The target was a TusE/DsrC/DsvC family sulfur relay protein from Thermanaerosceptrum fracticalcis; the chain shown may be one domain of it.

Target sequence: MAMARMDREGYLVDWSEWDEEVAQVLARDEGIEHLTEKHWLVISFIRNYYEDFQQIPSLRKICTHTGLNTLEIYRLFPSGPVRGPCRIAGLSSLSGC

Starting nanobody, numbered sequentially along the chain shown: QVQLVESGGGLVQAGDSLRLSCAASGRISGGVVIGWFRQALGKEREFVAVIIWLNGKTYYTDSVKGRFTISRDNAKNTVYLQMNSLKPEDTAVYYCARGPYLGLEALPRPEGYDYWGQGTQVTVSS

Here is the predicted structure of the unmutated complex.
């Protein structure tokens, strides 16, 4: 596994270096042992949304698109329902996380 | 809007090769998978092969491993299915499909795919 570059806060430096293996590394750092289908539904939505709009989707948009309610998203991402999956998707505070 | 257009189907004899193409309109993001499904007359649509757009990793149903190869051309937004050593059992309408990456277990499931092509007929005579 090639080492993707992370900044001092643990965010991926180069968006183009992201893949599913990088996502697993970030997930473990977030306390998520295994990314499930529901995790991926949220993560993939955020990545695709950002590629289309250069913005992070709101929690409401995440819930609407995924069909998950806010409690389910909080359970999936312990560090926060937007911040957690945003970081795992390879985005940073500079992207609006 | 994303549109997928398949081409390259036809009538061939057992043992022949065919190459299917799936041209995607619109931009393909790294969080996307593009795959091939097929549906034989009277049967349910079944998974054939998939490519993860970001890293180019590929997965195949067991019955086509070693015979079929999925590949991509990033510049043309096109996915190919090279089908070698064709058998009569491969006769089907072949569909190109696109969806979000939802983990490895979701790759063979049609429910994970949001966009589908019109299909192209492949007929393999014995």
């Amino acid at each position: 596994m090639a080492m993707a570059r992370m900044d001092r806060e643990g965010y991926l430096v180069d968006w183009s270096e992201w893949d599913e293996e990088v996502a697993q590394v970030l997930a473990r750092d977030e306390g998520i042992e295994h990314l499930t289908e529901k995790h991926w539904l949220v993560i993939s939505f955020i990545r695709n949304y950002y590629e289309d709009f250069q913005q992070i989707p709101s929690l409401r948009k995440i819930c609407t698109h995924t069909g998950l309610n806010t409690l389910e998203i909080y359970r999936l991402f312990p560090s926060g329902p937007v911040r957690g999956p945003c970081r795992i998707a390879g985005l940073s505070s500079l992207s609006g996380c | 809007q994303v549109q997928l257009v398949e081409s390259g189907g036809g009538l061939v004899q057992a043992g022949d090769s065919l190459r299917l193409s799936c041209a995607a309109s619109g931009r393909i993001s790294g969080g996307v998978v593009i795959g091939w499904f097929r549906q034989a007359l009277g049967k349910e649509r079944e998974f054939v092969a998939v490519i993860i757009w970001l890293n180019g990793k590929t997965y195949y149903t067991d019955s086509v491993k070693g015979r079929f190869t999925i590949s991509r051309d990033n510049a043309k937004n096109t996915v190919y299915l090279q089908m070698n050593s064709l058998k009569p059992e491969d006769t089907a309408v072949y569909y190109c499909a696109r969806g979000p990456y939802l983990g490895l277990e979701a790759l063979p499931r049609p429910e994970g795919y949001d966009y589908w092509g019109q299909g192209t007929q492949v007929t393999v005579s014995s």

The structures and binding outcomes described here are all computed estimates, not measurements, and would need to be confirmed by experiment.

**Trial 1: R27Q, S29D, Y101T**

Three mutations were made together in the starting nanobody. In CDR1, R27 formed a salt bridge with the target's E51, packed against it and hydrogen-bonded through its side chain to the E51 backbone. S29, also in CDR1, packed on E51 and hydrogen-bonded to target residues N48 and E51. In CDR3, Y101 packed on the target's E20 and W40, and its backbone hydrogen-bonded to S44. The triple variant underperformed the starting design in silico, so the latter remained the running best. No trustworthy placement emerged for the three new side chains. The set removed a positive charge facing E51, added a negative one nearby and took away an aromatic ring, all plausibly unfavorable, but their shares cannot be separated.

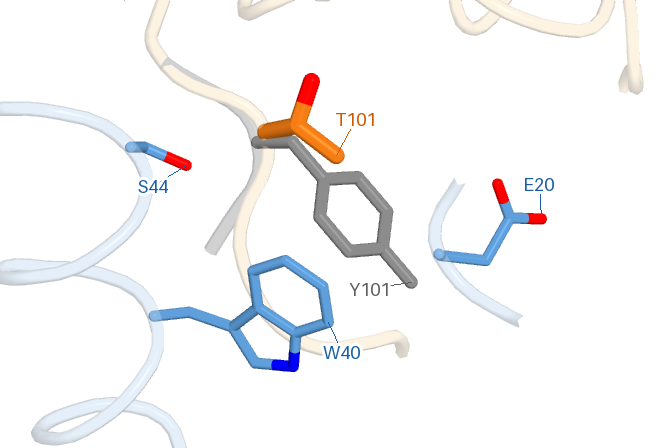
Close-up of Y101T laid onto the earlier design's pose, with the old side chain gray, the new one orange and target residues E20, W40 and S44 blue. These views use one predicted model apiece and draw its polar contacts as dashes; the discussion ignores those that don't recur across predictions.

**Trial 2: L54I**

L54, in CDR2, packed on the target's W18 and D19. The mutation kept a nonpolar side chain of the same size but moved its branch point. The variant outperformed the running best in silico, and I54 was carried forward. I54 packed on the same two target residues, so the listed contacts do not explain the gain; a slightly better fit of the branched side chain is only a guess.

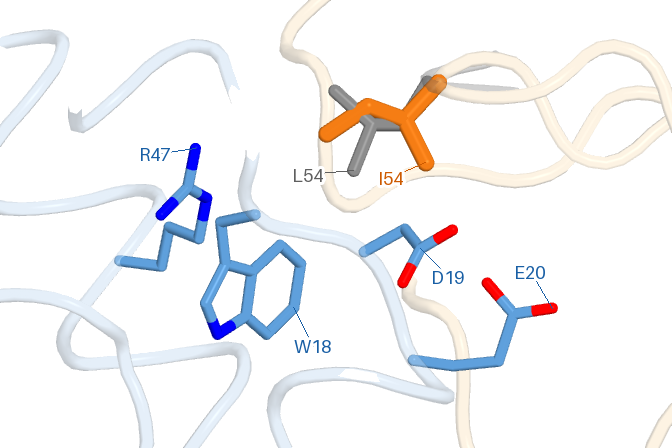
Close-up of L54I, with target residues W18, D19, E20 and R47.

**Trial 3: I54S, P100Y, Y101F**

This trial changed CDR2 and CDR3 at once. I54 packed on the target's W18 and D19. P100 made only marginal contact with the target's S44. Its neighbor Y101 packed on E20 and W40 of the target, with a backbone hydrogen bond to S44. The combination outperformed the running best in silico, and all three mutations were carried forward. S54 kept packing on W18 but not on D19, while F101 retained every contact of the tyrosine it replaced. The largest change was at Y100, which packed on the target's L41, S44, F45, N48 and H65 and hydrogen-bonded to H65. The new aromatic surface probably helped, although the trial could not assign credit among the three mutations.

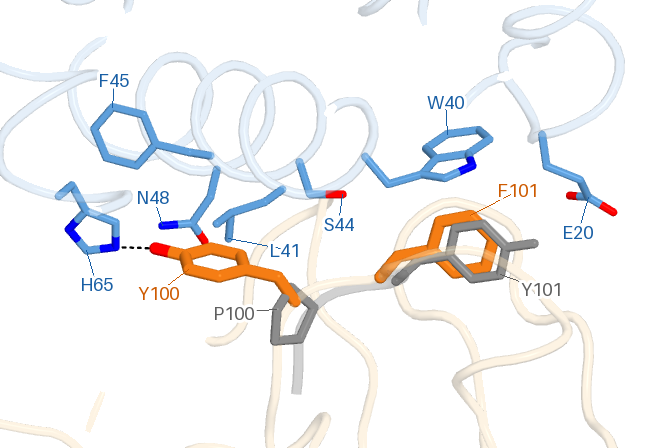
Close-up of P100Y and Y101F, with target residues E20, W40, L41, S44, F45, N48 and H65.

**Trial 4: G31K**

G31, in CDR1, had no side chain to offer and lay only just within reach of the target's S44 and R47. Lysine put a long, positively charged chain there. In silico, the variant underperformed the running best by a wide margin, and G31 was kept. The model gave no dependable position for K31. A likely reason is that a bulky, positively charged side chain was poorly suited to a tight spot near the positively charged R47.

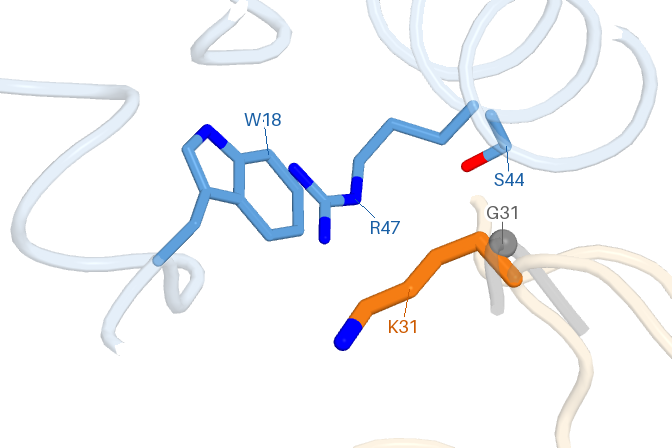
Close-up of G31K, with target residues W18, S44 and R47.

**Trial 5: L102R**

L102, in CDR3, packed on the target's L41 in the running best. The mutation exchanged a nonpolar side chain for a longer, positively charged one. It greatly underperformed the running best in silico, and L102 stayed. R102 still packed on L41 and also reached the target's E37, but contacts were lost elsewhere: S54 no longer packed on W18, and Y100 lost both its packing on F45 and its hydrogen bond to H65. Charge at a position that had served as a nonpolar contact probably cost more than the approach to acidic E37 returned.

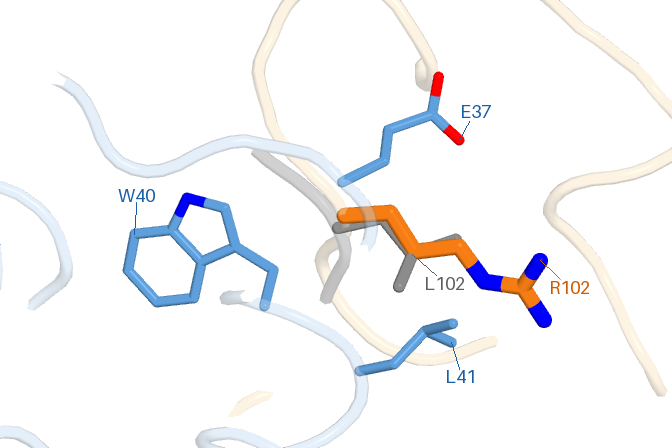
Close-up of L102R, with target residues E37, W40 and L41.

**Trial 6: G30Q, G31D, G103A**

Three glycines were replaced together. In CDR1, the backbone of G30 hydrogen-bonded to the target's E51, and G31 sat at the edge of S44 and R47. In CDR3, G103 came just close enough to touch the target's W40. The variant fell far short of the running best in silico, which was left unchanged. None of the new side chains could be placed with confidence. Added bulk where glycine had been is a reasonable suspect, but the trial does not show which replacement mattered most.

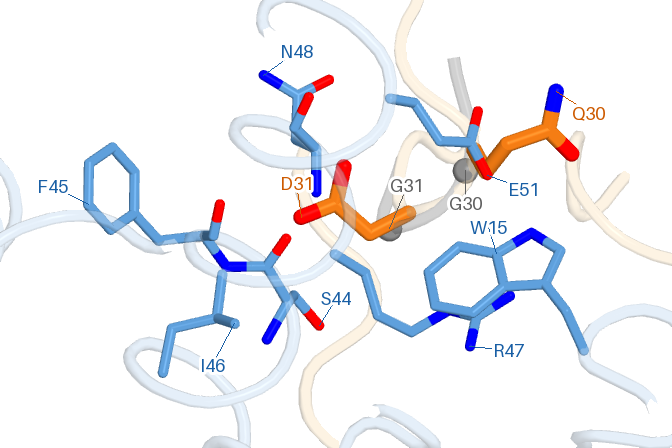
Close-up of G30Q and G31D laid onto the earlier design's pose, with target residues W15, S44, F45, I46, R47, N48 and E51.

**Trial 7: V32T**

V32, in CDR1, made slight contact with the target's N48. Threonine is close to valine in size but carries a hydroxyl group. This variant outperformed the running best in silico, and T32 was carried forward. T32 hydrogen-bonded to N48, and the backbone of G31 gained a hydrogen bond to the same residue, while S29 gave up its own. The likely benefit was a polar group facing a polar target side chain at almost no cost in size.

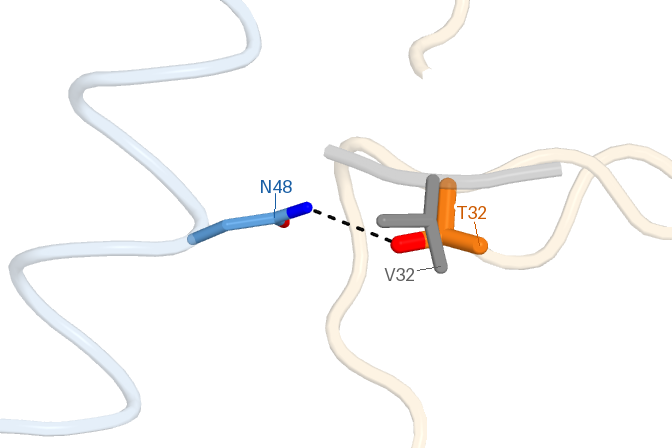
Close-up of V32T, with target residue N48.

**Trial 8: N55D**

N55, in CDR2, hydrogen-bonded to the target's E20. The mutation kept the side chain's size but made it negatively charged. In silico it underperformed the running best by a large margin, and N55 was retained. D55 lay close to two target acids, D19 and E20. K57 lost its salt bridge with E20, and the backbones of G30 and G31 lost their hydrogen bonds to E51 and N48. S54 gained contacts with D19 and E20, and S29 regained its bond to N48, evidently without compensating. Repulsion between like charges is the simplest explanation.

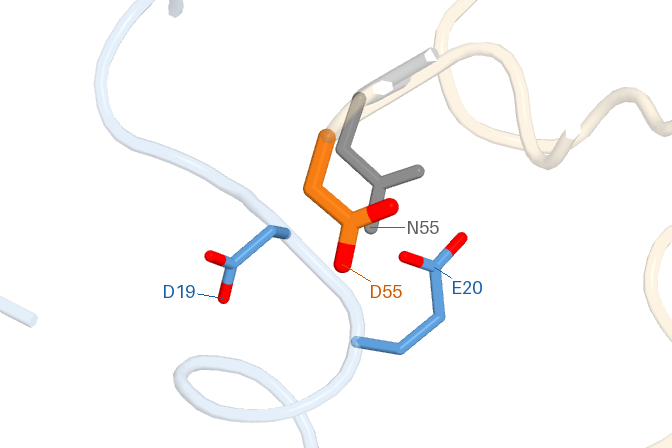
Close-up of N55D, with target residues D19 and E20.

**Trial 9: G30S, P110E**

G30, in CDR1, touched the target through a backbone hydrogen bond to E51. P110, in CDR3, had no lasting contact with the target. The pair outperformed the running best in silico, and both mutations were carried forward. S30 kept the backbone bond and added side-chain hydrogen bonds to the target's R47 and E51; E110, like the proline before it, had no lasting contact. The small hydroxyl group at position 30 may account for the gain, but this trial alone could not rule out a contribution from E110.

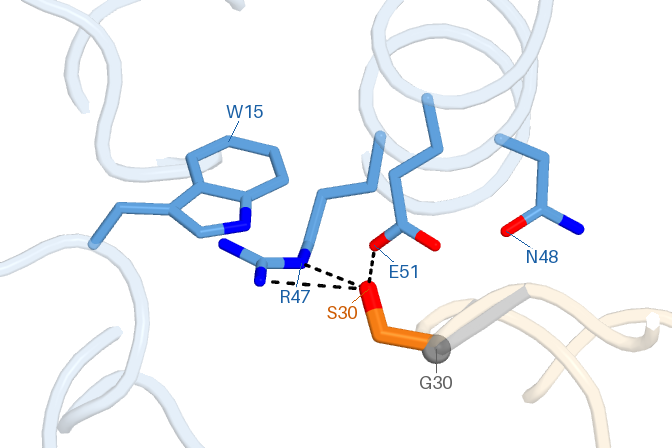
Close-up of G30S, with target residues W15, R47, N48 and E51.

**Trial 10: S30G**

This mutation put glycine back at position 30 while leaving E110 in place. S30 had hydrogen-bonded to the target's R47 and E51 through its side chain and to E51 through its backbone. The variant underperformed the running best in silico, so S30 stayed. G30 kept only the backbone bond to E51. With position 30 now tested alone, the serine side chain appeared to be useful in its own right, probably through its polar contacts.

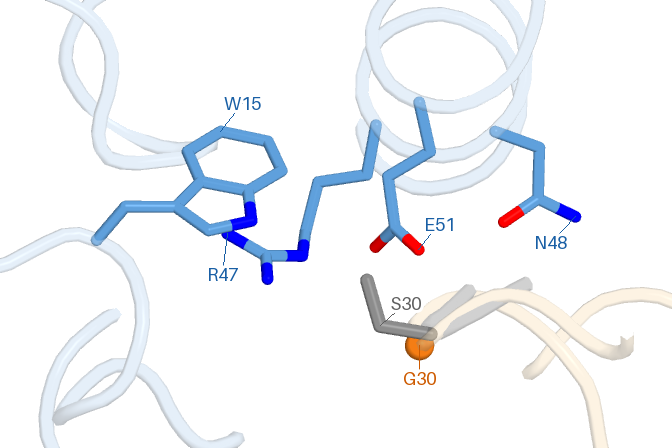
Close-up of S30G, with target residues W15, R47, N48 and E51.

**Trial 11: Y100R, L102V, G103R**

All three mutations fell in CDR3. Y100 packed on the target's L41, S44, F45, N48 and H65 and hydrogen-bonded to H65; L102 packed on L41; G103 grazed W40. Together the mutations greatly underperformed the running best in silico, and none was kept. The model offered no reliable arrangement for the new side chains. Loss of the aromatic ring at position 100 and added positive charge may both have contributed, but the combination hides their separate effects.

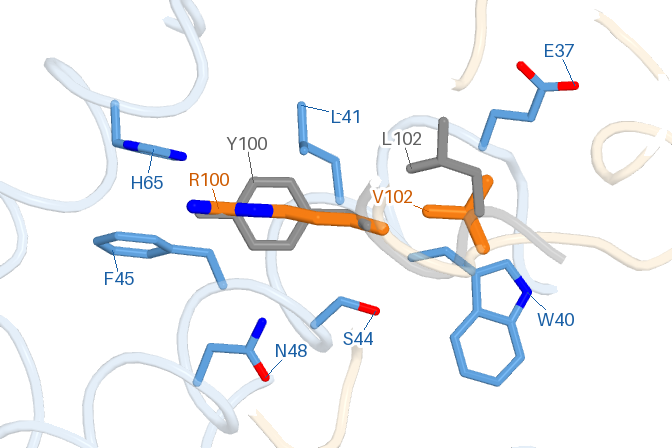
Close-up of Y100R and L102V laid onto the earlier design's pose, with target residues E37, W40, L41, S44, F45, N48 and H65.

**Trial 12: G31Y, A106K**

The backbone of G31 hydrogen-bonded to the target's N48, and A106, in CDR3, lay at the margin of contact with E37. The double variant trailed the running best by a wide margin in silico, and both original residues were kept. Neither Y31 nor K106 settled into a position that could be trusted. The large tyrosine at a glycine position may have been hard to accommodate, though K106 cannot be excluded as a cause.

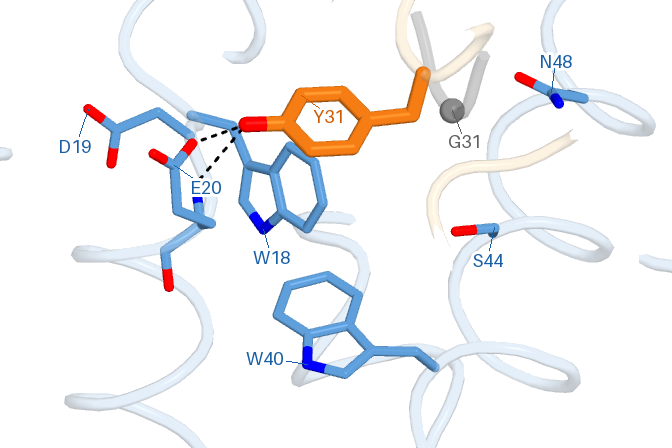
Close-up of G31Y, with target residues W18, D19, E20, W40, S44 and N48.

**Trial 13: G31Y, K57Y**

G31 again contributed its backbone hydrogen bond to the target's N48, while K57, in CDR2, formed salt bridges with E20 and E21. Replacing both residues with tyrosine left the variant far behind the running best in silico, and neither mutation was kept. Y31 packed on the target's W18, S44 and R47 and preserved the backbone bond, but Y57 found no stable contact. S29 stopped packing on E51, S30 lost its bond to R47, and S54 no longer packed on W18. The loss of lysine's positive charge opposite two acids probably hurt, alongside any effect of bulk at position 31.

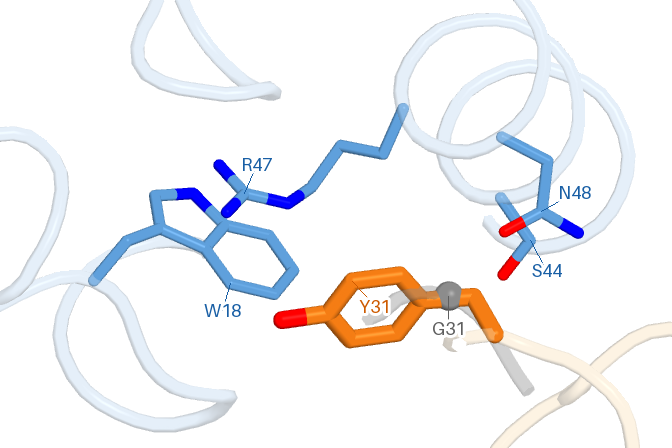
Close-up of G31Y, with target residues W18, S44, R47 and N48.

**Trial 14: F101R**

F101, in CDR3, packed on the target's E20 and W40, and its backbone hydrogen-bonded to S44. Arginine replaced the aromatic ring with a flexible, positively charged chain. The variant greatly underperformed the running best in silico, and F101 was retained. R101 had no well-defined pose. Although E20 is acidic, the opposite charge evidently did not make up for the ring, which suits the aromatic surface of W40.

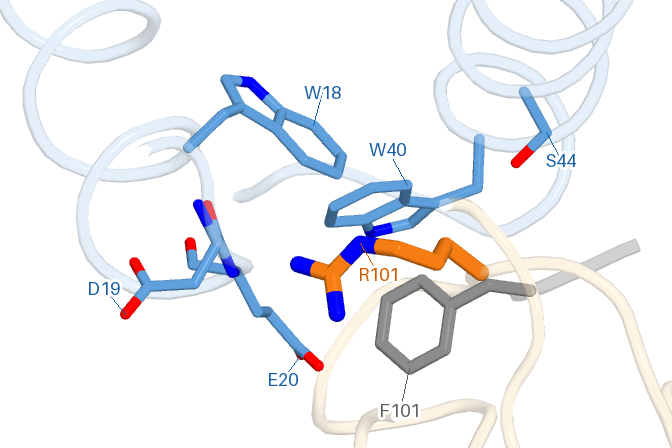
Close-up of F101R, with target residues W18, D19, E20, W40 and S44.

**Trial 15: Y100G**

Y100 packed on the target's L41, S44, F45, N48 and H65 and hydrogen-bonded to H65. Glycine removed the whole side chain. On its own, this mutation underperformed the running best by a large margin in silico, and Y100 stayed. G100 kept no stable contact with the target. The likely cause is direct: the aromatic surface and the polar contact with H65 disappeared together.

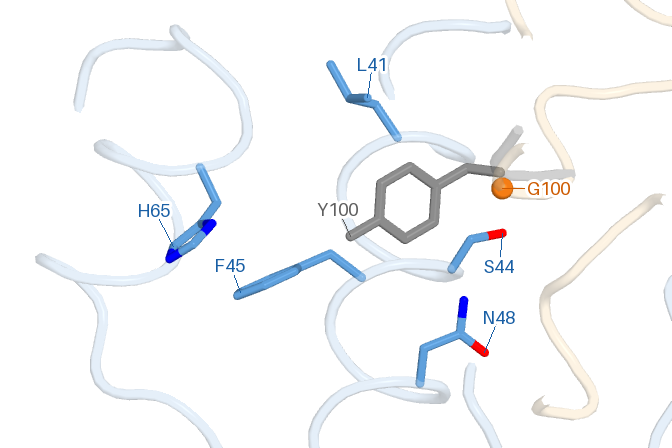
Close-up of Y100G, with target residues L41, S44, F45, N48 and H65.

**Trial 16: S29I, Y100G**

Here Y100G was paired with a CDR1 mutation. S29 packed on the target's N48 and E51 and hydrogen-bonded to E51; Y100 had the same contacts as before. The pair also underperformed the running best by a large margin in silico, and neither mutation was adopted. No convincing pose was found for I29 or G100. Loss of the tyrosine could account for the result by itself, so the effect of a nonpolar side chain at position 29 remains unresolved.

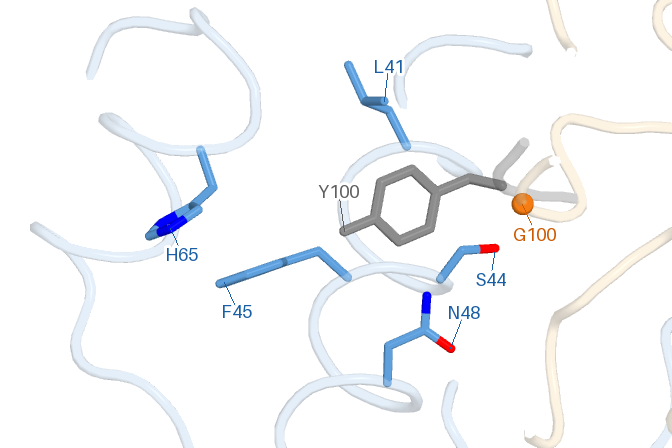
Close-up of Y100G, with target residues L41, S44, F45, N48 and H65.

**Trial 17: S30R**

S30 hydrogen-bonded to the target's R47 and E51 through its side chain and to E51 through its backbone. Arginine was much larger and positively charged. The variant underperformed the running best in silico, and S30 was kept. R30 packed on the target's W18 and E51, hydrogen-bonded to the backbones of S16 and W18 and kept its own backbone bond to E51. However, it lay close to R47, and K57 lost its salt bridge with E20, although S54 gained a bond to that residue. Repulsion from R47 probably outweighed the added contacts.

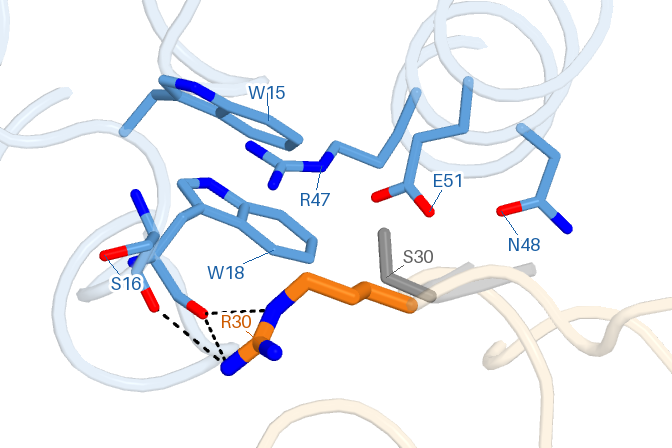
Close-up of S30R, with target residues W15, S16, W18, R47, N48 and E51.

The overall best was therefore the design from trial 9, carrying G30S, V32T, L54S, P100Y, Y101F and P110E relative to the start, which it outperformed by a large margin in silico.

Final design: QVQLVESGGGLVQAGDSLRLSCAASGRISSGTVIGWFRQALGKEREFVAVIIWSNGKTYYTDSVKGRFTISRDNAKNTVYLQMNSLKPEDTAVYYCARGYFLGLEALPREEGYDYWGQGTQVTVSS

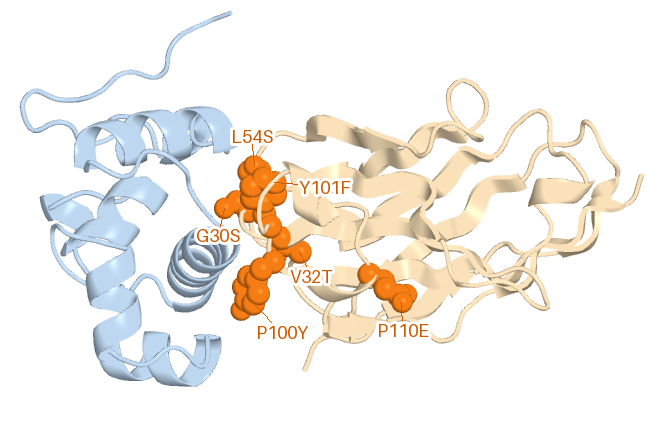
The whole final complex, with the target pale blue, the binder pale orange and the side chains that differ from the start shown as orange spheres.

**What this target wants from a binder**

The predictions favored a CDR3 that presents nonpolar and aromatic side chains to the target's helices. Position 100 called for a large aromatic residue: tyrosine covered L41, F45 and H65, and its removal alone was very costly. Position 101 favored an aromatic ring against W40, and position 102 favored leucine over arginine.

CDR1 called for small side chains. Serine at position 30 was preferred to both glycine and arginine, and threonine at 32 to valine. Glycine suited position 31: lysine failed there alone, while aspartate and tyrosine failed only in combinations.

In CDR2, the acidic patch of D19, E20 and E21 favored neutral N55 and appeared to favor positively charged K57, though K57 was replaced only alongside G31. Isoleucine surpassed leucine at position 54; the later serine arrived with two other mutations, so its own value is uncertain, as is that of E110. R109 formed a salt bridge with E37 but was never varied.

The predictions advise against adding negative charge beside the target's acids, positive charge beside R47, or charged residues in place of the nonpolar contacts of CDR3.